Client: The target is HAD-like hydrolase superfamily protein P8B7.31 from Schizosaccharomyces pombe: MVKNIEFPKCVVFDLDYTLWPLWIDTHVTAPFKPSKNDPGVLIDKYGTEICFYSDITGILQELRNQKVTLCVASRTCAPKYAKQALNLMKVPIDGSLKPAIEFFTYVKAWPGSKMDHFKEIHNESGIDYREMVFFDDESRNREVERLGVTFLEKIKKNSLNILSFLKNHMHG

The starting minibinder is: GEEAERRMVAALPPEGRALFEEYRAALDRARDRRLSNRERAKAAIDAQSAQQELWALVREDKSRYSREVFDELDALKDAVKAVFGEPPRPRRAF

The two are predicted to dock like this:
């Protein structure tokens, strides 16, 4: 029994300081490799760890179970690093370890206004902007609301419980 | 500044100077208002990639280079981000 009408059709995530606590174009140096102890943790050339915030994999799994289309919209200047990291991180999806990038139907990463990121997602998916929810840690990206997208600002200091927020809206 | 950039380039080996030229050409394209936003974004990505390769080259032999060289490499990254109004990001200690 799935409550599709209560969950948004599409959830779009920023990457840096939304899914992981770093700027992928600033804080790390390729190549990346999986940690020996945890396939969901990467180590960069100089020993810096790359991994999701602890609650993110569970959030992505639940949204996937609810048939929500998942996307990335990032302003990073290093899209190759971002995509490489998502492809190398192995996380549980549908009962087996898979590249984290497989959660996402669209990964849109380039510098500049996210208006263009959202236009591409809309054009490629056919999903109405009003069916999209966007989590991003930076208020400047709220401009996507002009398209009809619901913008939810993630506050870095206090962990944002994305599922709790979405479930509260579903129960209202 | 521009003078600090010249000193940094002068300290680089030939491979590093080639990477700097790739960076400069890409940054000039990223700043070219005649190009589309996606073309400018692609150029900024290329400039960032060249800067990242240059940084790695210098870091592999870091005892050869002064702190000014590393500061100037960070300024190159900041210049790319500034094309689209990105704020400078906190630097890391060496």
């Amino acid at each position: 029994m799935v409550k599709n009408i209560e969950f948004p059709k599409c959830v779009v995530f920023d990457l840096d300081y939304t899914l992981w606590p770093l700027w992928i174009d600033t804080h790390v140096t390729a190549p990346f490799k999986p940690s020996k102890n945890d396939p969901g943790v990467l180590i960069d050339k100089y020993g810096t760890e790359i991994c999701f915030y602890s609650d993110i994999t569970g959030i992505l799994q639940e949204l996937r179970n609810q048939k929500v289309t998942l996307c990335v919209a990032s302003r990073t200047c290093a899209p190759k690093y971002a995509k490489q990291a998502l492809n190398l991180m192995k996380v549980p999806i549908d009962g087996s370890l898979k590249p984290a990038i497989e959660f996402f139907t669209y990964v849109k990463a380039w510098p500049g206004s996210k208006m263009d990121h959202f236009k591409e997602i809309h054009n490629e998916s056919g999903i109405d902007y009003r069916e999209m929810v966007f989590f991003d840690d930076e208020s400047r990206n709220r401009e996507v609301e002009r398209l009809g997208v619901t913008f939810l600002e993630k506050i870095k200091k206090n962990s944002l419980n994305i599922l709790s927020f979405l479930k509260n809206h579903m129960h209202g | 500044g521009e003078e600090a950039e010249r000193r940094m380039v002068a300290a680089l080996p030939p491979e590093g100077r080639a990477l700097f030229e790739e960076y400069r050409a890409a940054l000039d394209r990223a700043r070219d208002r005649r190009l589309s936003n996606r073309e400018r974004a692609k150029a900024a990505i290329d400039a960032q990639s060249a800067q990242q390769e240059l940084w790695a080259l210098v870091r592999e032999d870091k005892s050869r280079y002064s702190r000014e060289v590393f500061d100037e490499l960070d300024a190159l990254k900041d210049a790319v981000k500034a094309v689209f109004g990105e704020p400078p990001r906190p630097r890391r200690a060496f």

Consultant: None of these binders has been made or assayed, so every structure and binding effect is a prediction.

Client: Should the binder mutations Lys81→His and Ala82→Ser go forward as a first step?

Consultant: Yes; they are predicted to boost binding, and this variant becomes the incumbent. In helix 4, position 81 trades a salt bridge with target Asp25 for packing against target Cys77, and the binder's Gly85 backbone gains a hydrogen bond to target Arg140. Ser82 makes no lasting contact, but neither mutation can be credited alone.

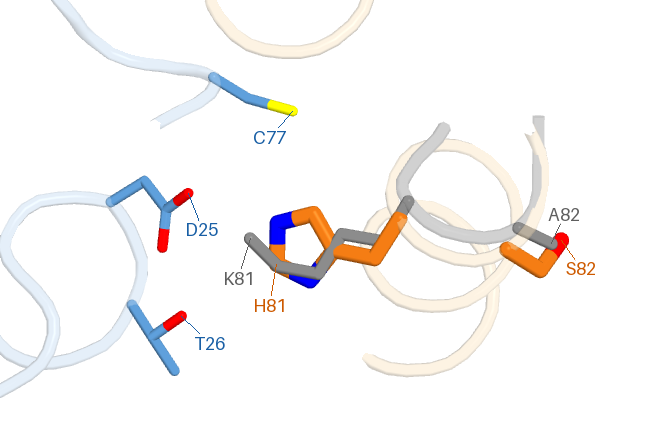
Lys81→His and Ala82→Ser near target Asp25, Thr26 and Cys77, with old side chains gray, new ones orange and target residues blue. The close-ups each come from a single predicted structure, whose polar contacts are dashed; the text counts only contacts that most of the models share.

Client: Tighter or looser binding after Trp55→Arg?

Consultant: Neither, really, in the prediction, so the incumbent stays. In helix 3, Trp55 rests against target Thr29 and Tyr46, while arginine finds no steady partner. That aromatic packing appears dispensable.

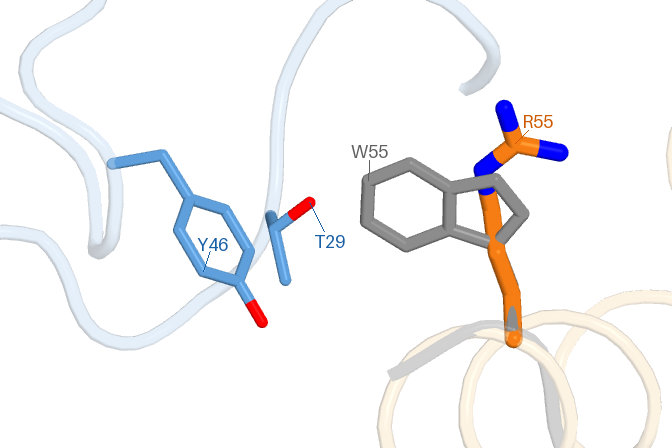
Trp55→Arg beside target Thr29 and Tyr46.

Client: Would the binder bind better or worse after Ala41→Leu and Phe84→Tyr?

Consultant: Far worse, the predictions say. Ala41 fits against target Trp110 and Pro111, and Phe84 against target Pro111 and Gly112. The variant cannot be placed reliably. Extra bulk may crowd this patch, though either mutation could be responsible.

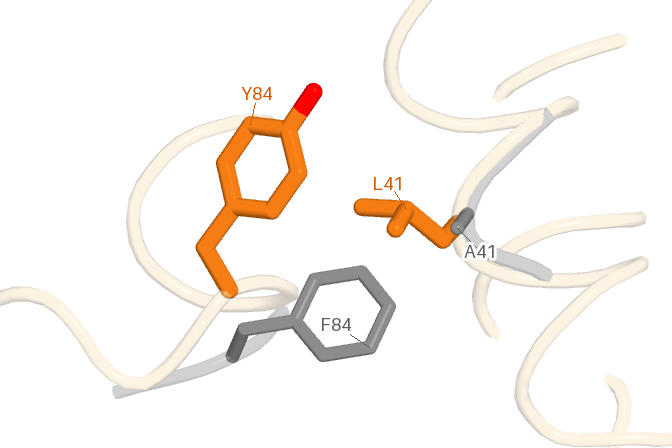
Ala41→Leu and Phe84→Tyr, with the old binder laid onto the new pose.

Client: Should I expect Glu21→Arg with Pro87→Val to leave binding intact, or change it?

Consultant: Expect a large change for the worse, with no dependable binding arrangement. Glu21 in helix 2 has no steady target contact, and Pro87 only grazes target Glu138 and Arg140, so contacts don't explain this. Proline may help shape the binder's loop.

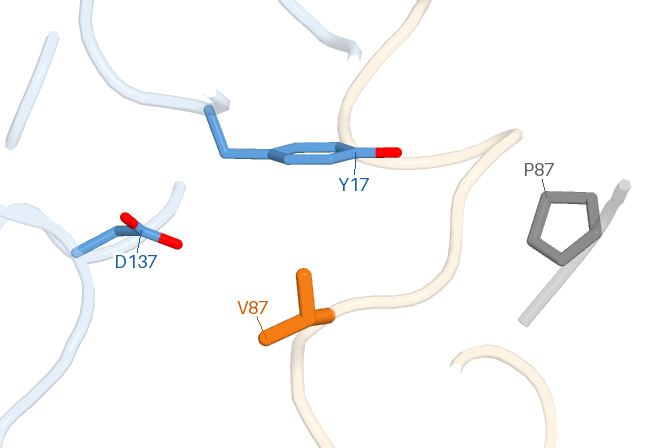
Pro87→Val near target Tyr17 and Asp137, with the old binder overlaid on the new pose.

Client: Does Ile45→Leu hold the target more firmly than the incumbent does?

Consultant: No, far less firmly, as modelled. Ile45 in helix 3 nestles against target Pro79 and Pro111, and with leucine no convincing complex emerges. The two side chains are equal in size and both hydrophobic, so the position of the branch probably matters.

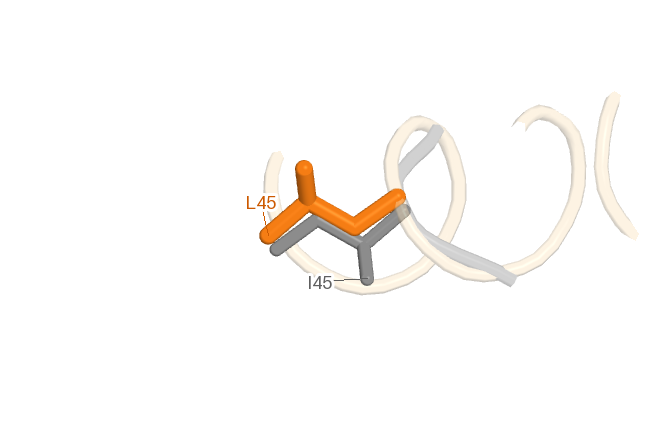
Ile45→Leu, with the old binder superimposed on the new pose.

Client: Should Glu60→Asn and Arg92→Ser go into affinity maturation?

Consultant: No; they are predicted to undermine binding. Asn60 keeps the hydrogen bond to target Tyr46 but, being neutral, loses the salt bridge with target Lys45. Ser92 gives up the loop's packing against target His27. This step cannot separate the two losses.

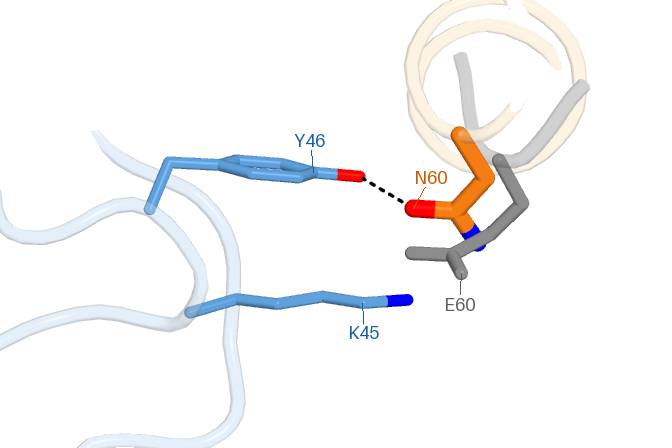
Glu60→Asn beside target Lys45 and Tyr46.

Client: Tighter or looser after Gln48→Phe?

Consultant: Slightly tighter, by prediction, making this the incumbent. Gln48 in helix 3 touches target Cys77 and hydrogen-bonds to the backbone of target Asp25. The ring forfeits that bond but lies across target Asp25, Cys77, Ala78 and Tyr81. Broader packing plausibly outweighs the loss.

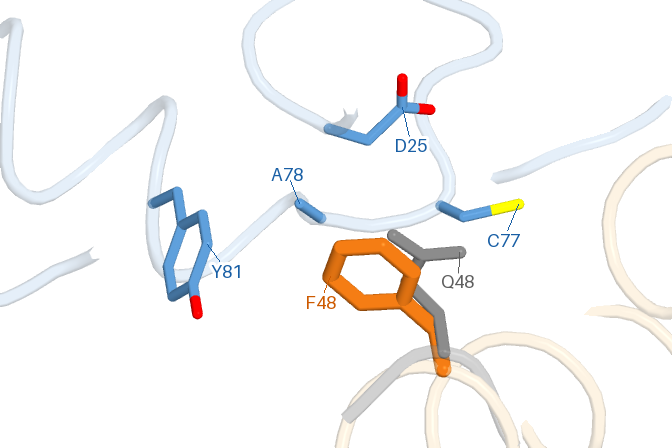
Gln48→Phe among target Asp25, Cys77, Ala78 and Tyr81.

Client: Would it bind better or worse after Glu60→Asp?

Consultant: Neither; predicted binding is similar, and the incumbent stays. The shorter acid keeps the salt bridge with target Lys45 and adds a hydrogen bond to target Tyr46. Losses elsewhere, including binder Trp55's packing against that tyrosine, may offset this.

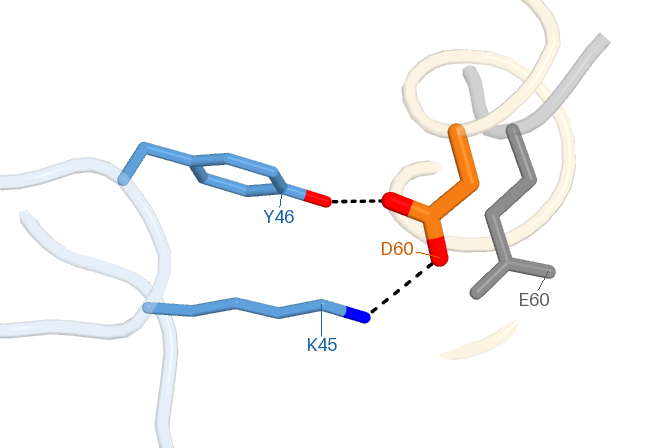
Glu60→Asp beside target Lys45 and Tyr46.

Client: Should I expect Arg38→Asn with Trp55→Asn to leave binding intact, or change it?

Consultant: Expect it intact, with no change of incumbent. Arg38 lies against target Trp110 and pairs with target Glu120, while Trp55 touches target Tyr46. Neither asparagine keeps these contacts, which suggests they contribute little, although new contacts from helix 4 could be compensating.

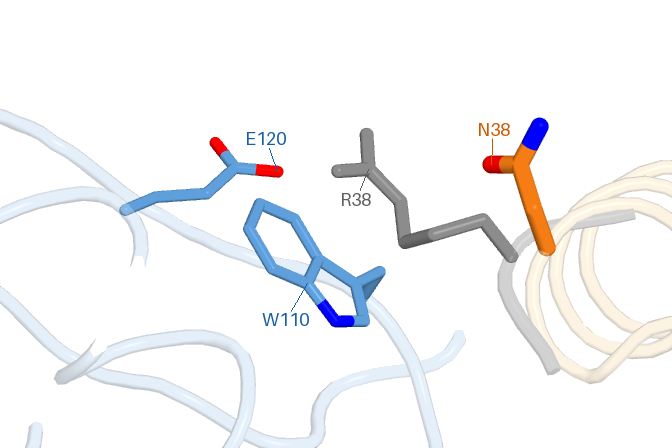
Arg38→Asn near target Trp110 and Glu120.

Client: I'm curious whether Ala56→Ser with His81→Arg holds the target more firmly.

Consultant: No, about as firmly in the prediction, so the pair is set aside. Arg81 forms a salt bridge with target Asp25 and a hydrogen bond to target Thr26, while Ser56 has no steady partner. Binder Phe48 loses some packing, perhaps cancelling the gain.

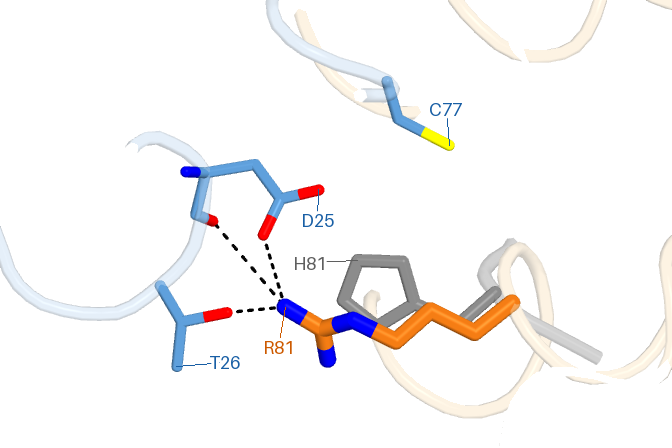
His81→Arg near target Asp25, Thr26 and Cys77.

Client: Should Ala44→Met and Glu86→Gln go forward?

Consultant: No; they weaken predicted binding. Met44 gains packing against target Pro111, but the loop's Glu86 had salt bridges to target Arg75 and Arg140, and glutamine offers only a hydrogen bond and packing with the latter. The lost charge is a likely cause, though it is not isolated.

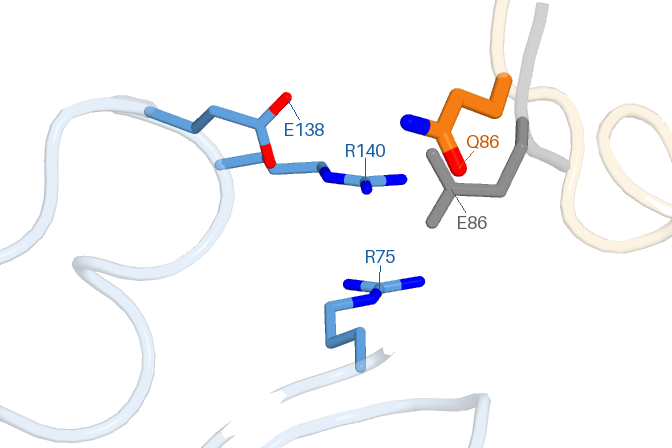
Glu86→Gln near target Arg75, Glu138 and Arg140.

Client: Tighter or looser after Ile45→Glu with Phe84→Tyr?

Consultant: Far looser, as computed, with no trustworthy placement on the target. Ile45 sits against target Pro79, Trp110 and Pro111, a nonpolar patch where burying a carboxylate should be costly. Tyrosine at 84 may add to the damage.

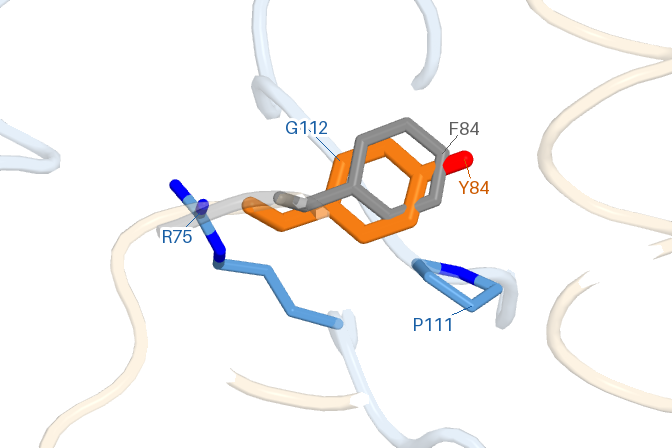
Phe84→Tyr near target Arg75, Pro111 and Gly112.

Client: Would it bind better or worse after Ala56→Ser alone?

Consultant: Neither; it is expected to be similar, and the incumbent stays. Neither small side chain makes a lasting target contact from this spot on helix 3.

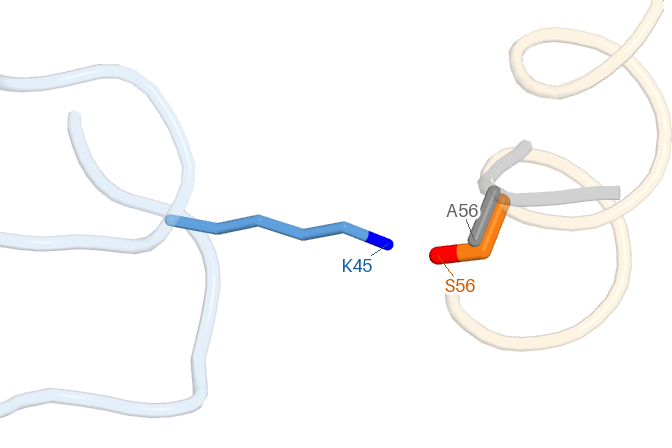
Ala56→Ser near target Lys45.

Client: Should I expect Arg92→Ser alone to leave binding intact, or change it?

Consultant: Expect it intact, so the incumbent is unchanged. Serine loses arginine's packing against target His27 and its hydrogen bond to the backbone of target Pro21, at little apparent cost. That points to Glu60→Asn as the liability in the earlier pair, although the background differs.

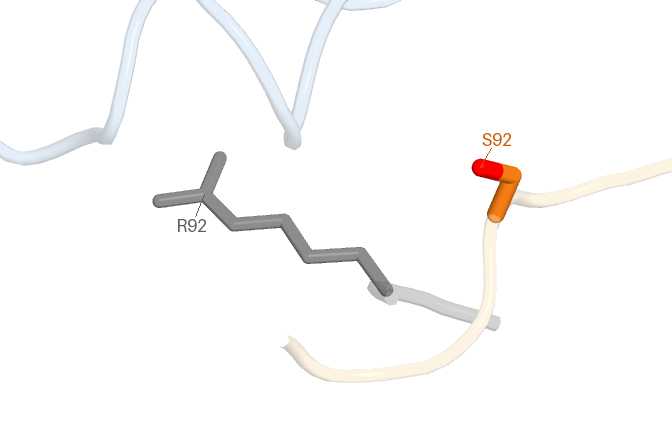
Arg92→Ser, with the old binder laid onto the new pose.

Client: Does Arg89→Phe leave the target bound more firmly?

Consultant: No, less firmly, by prediction. In the binder's loop, Arg89 lies along target Trp23 and Thr26 and forms a salt bridge with target Asp25. Phenylalanine keeps only the threonine contact, so this site seems to suit a long, flexible, positive side chain.

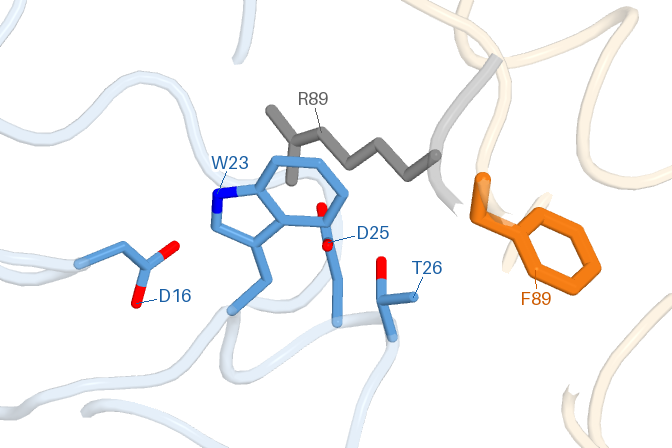
Arg89→Phe near target Asp16, Trp23, Asp25 and Thr26.

Client: Should His81→Lys and Phe84→Tyr go into affinity maturation?

Consultant: No; modelled binding is worse. Lys81 bonds with target Asp25 and Thr26 but leaves target Cys77. Tyr84 still meets target Pro111 and Gly112, yet its backbone loses a hydrogen bond to target Arg75. Every variant with Tyr84 so far fares poorly, but always alongside another mutation.

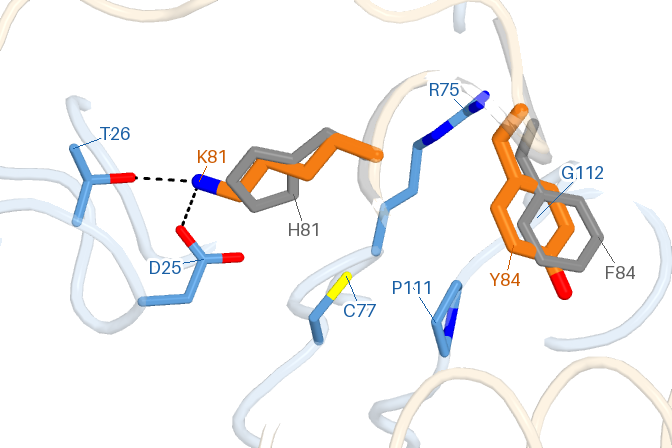
His81→Lys and Phe84→Tyr near target Asp25, Thr26, Arg75, Cys77, Pro111 and Gly112.

Client: Tighter or looser with Ala56→Ser and Glu60→Asp together?

Consultant: Slightly tighter, in the prediction, and the pair joins the incumbent. Asp60 engages target Lys45 and Tyr46, while Ser56 brushes those two and target Thr29. Each mutation was neutral alone, so small effects may be adding up; the contacts don't settle it.

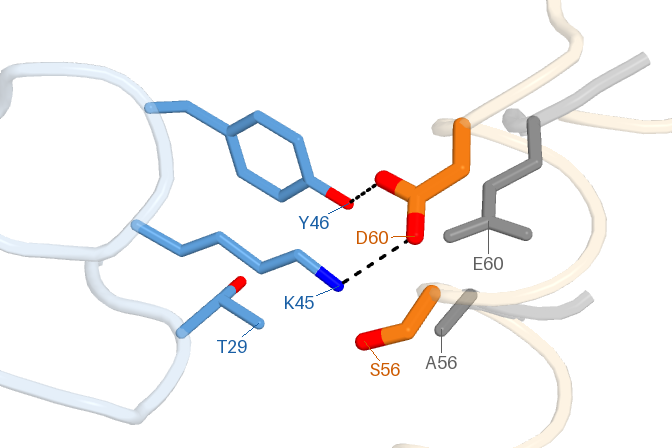
Glu60→Asp and Ala56→Ser near target Thr29, Lys45 and Tyr46.

Client: Would this incumbent bind better or worse after His81→Arg?

Consultant: Slightly better, as modelled, so arginine is carried forward. Histidine touches target Asp25 and bonds to its backbone; arginine pairs with its charge and also hydrogen-bonds to target Thr26. Similar contacts brought no gain alongside Ser56 when position 60 was glutamate, so the benefit seems to depend on context.

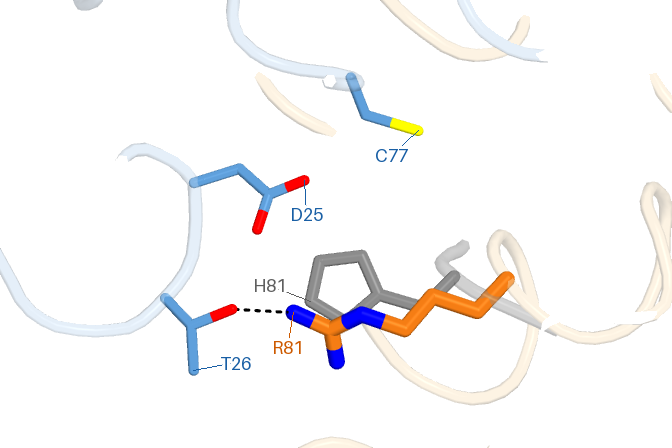
His81→Arg beside target Asp25, Thr26 and Cys77.

Client: Should I expect Glu86→Tyr to leave binding intact, or change it?

Consultant: Expect a large change for the worse. The salt bridges to target Arg75 and Arg140 vanish, and tyrosine only skims the surface. Together with the glutamine variant, this suggests those arginines need a negative partner.

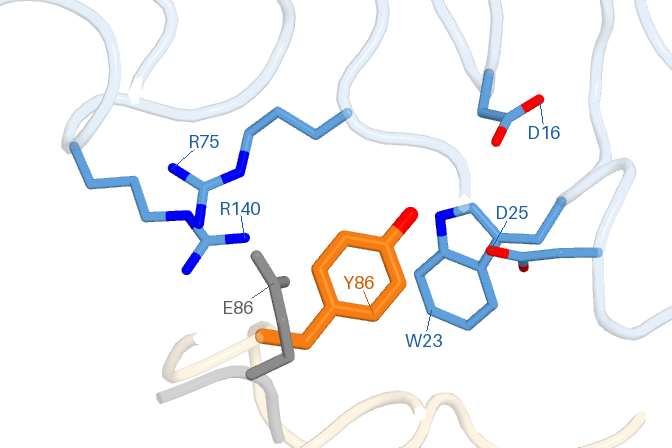
Glu86→Tyr near target Asp16, Trp23, Asp25, Arg75 and Arg140.

Client: Which variant ranks highest overall?

Consultant: The one carrying Gln48→Phe, Ala56→Ser, Glu60→Asp, Lys81→Arg and Ala82→Ser. It is predicted to bind far better than the start, with a confidently modelled interface.

Its sequence is: GEEAERRMVAALPPEGRALFEEYRAALDRARDRRLSNRERAKAAIDAFSAQQELWSLVRDDKSRYSREVFDELDALKDAVRSVFGEPPRPRRAF

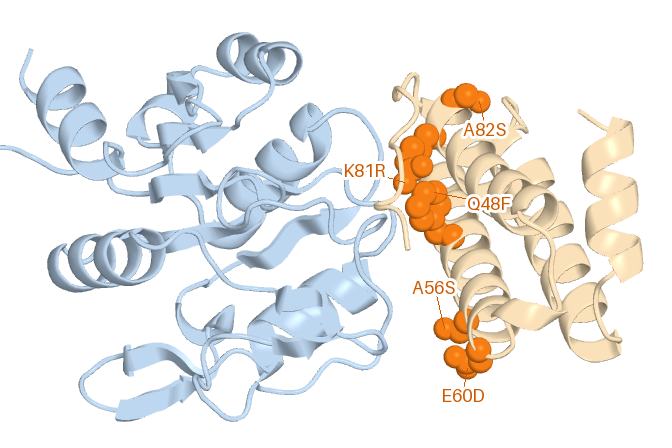
The final complex, with the target pale blue, the binder pale orange and side chains that differ from the start as orange spheres.

Client: What does this target want from a binder?

Consultant: The predictions most clearly favor isoleucine at binder position 45, against target Pro79 and Pro111, and glutamate at 86, between target Arg75 and Arg140. They also favor arginine at 89 along target Trp23 and, less directly, an acid at 60 facing target Lys45. Smaller gains come from phenylalanine at 48 over target Cys77, from Ser56 together with Asp60, and, in that setting, from arginine at 81 beside target Asp25. Binder positions 38, 55 and 92 appear tolerant despite their contacts.

They argue against reshaping or charging position 45, removing the charge at 86, or putting phenylalanine at 89. Keeping the binder's Ala41, Phe84, Pro87 and Glu21 also looks prudent, though that evidence comes only from paired mutations.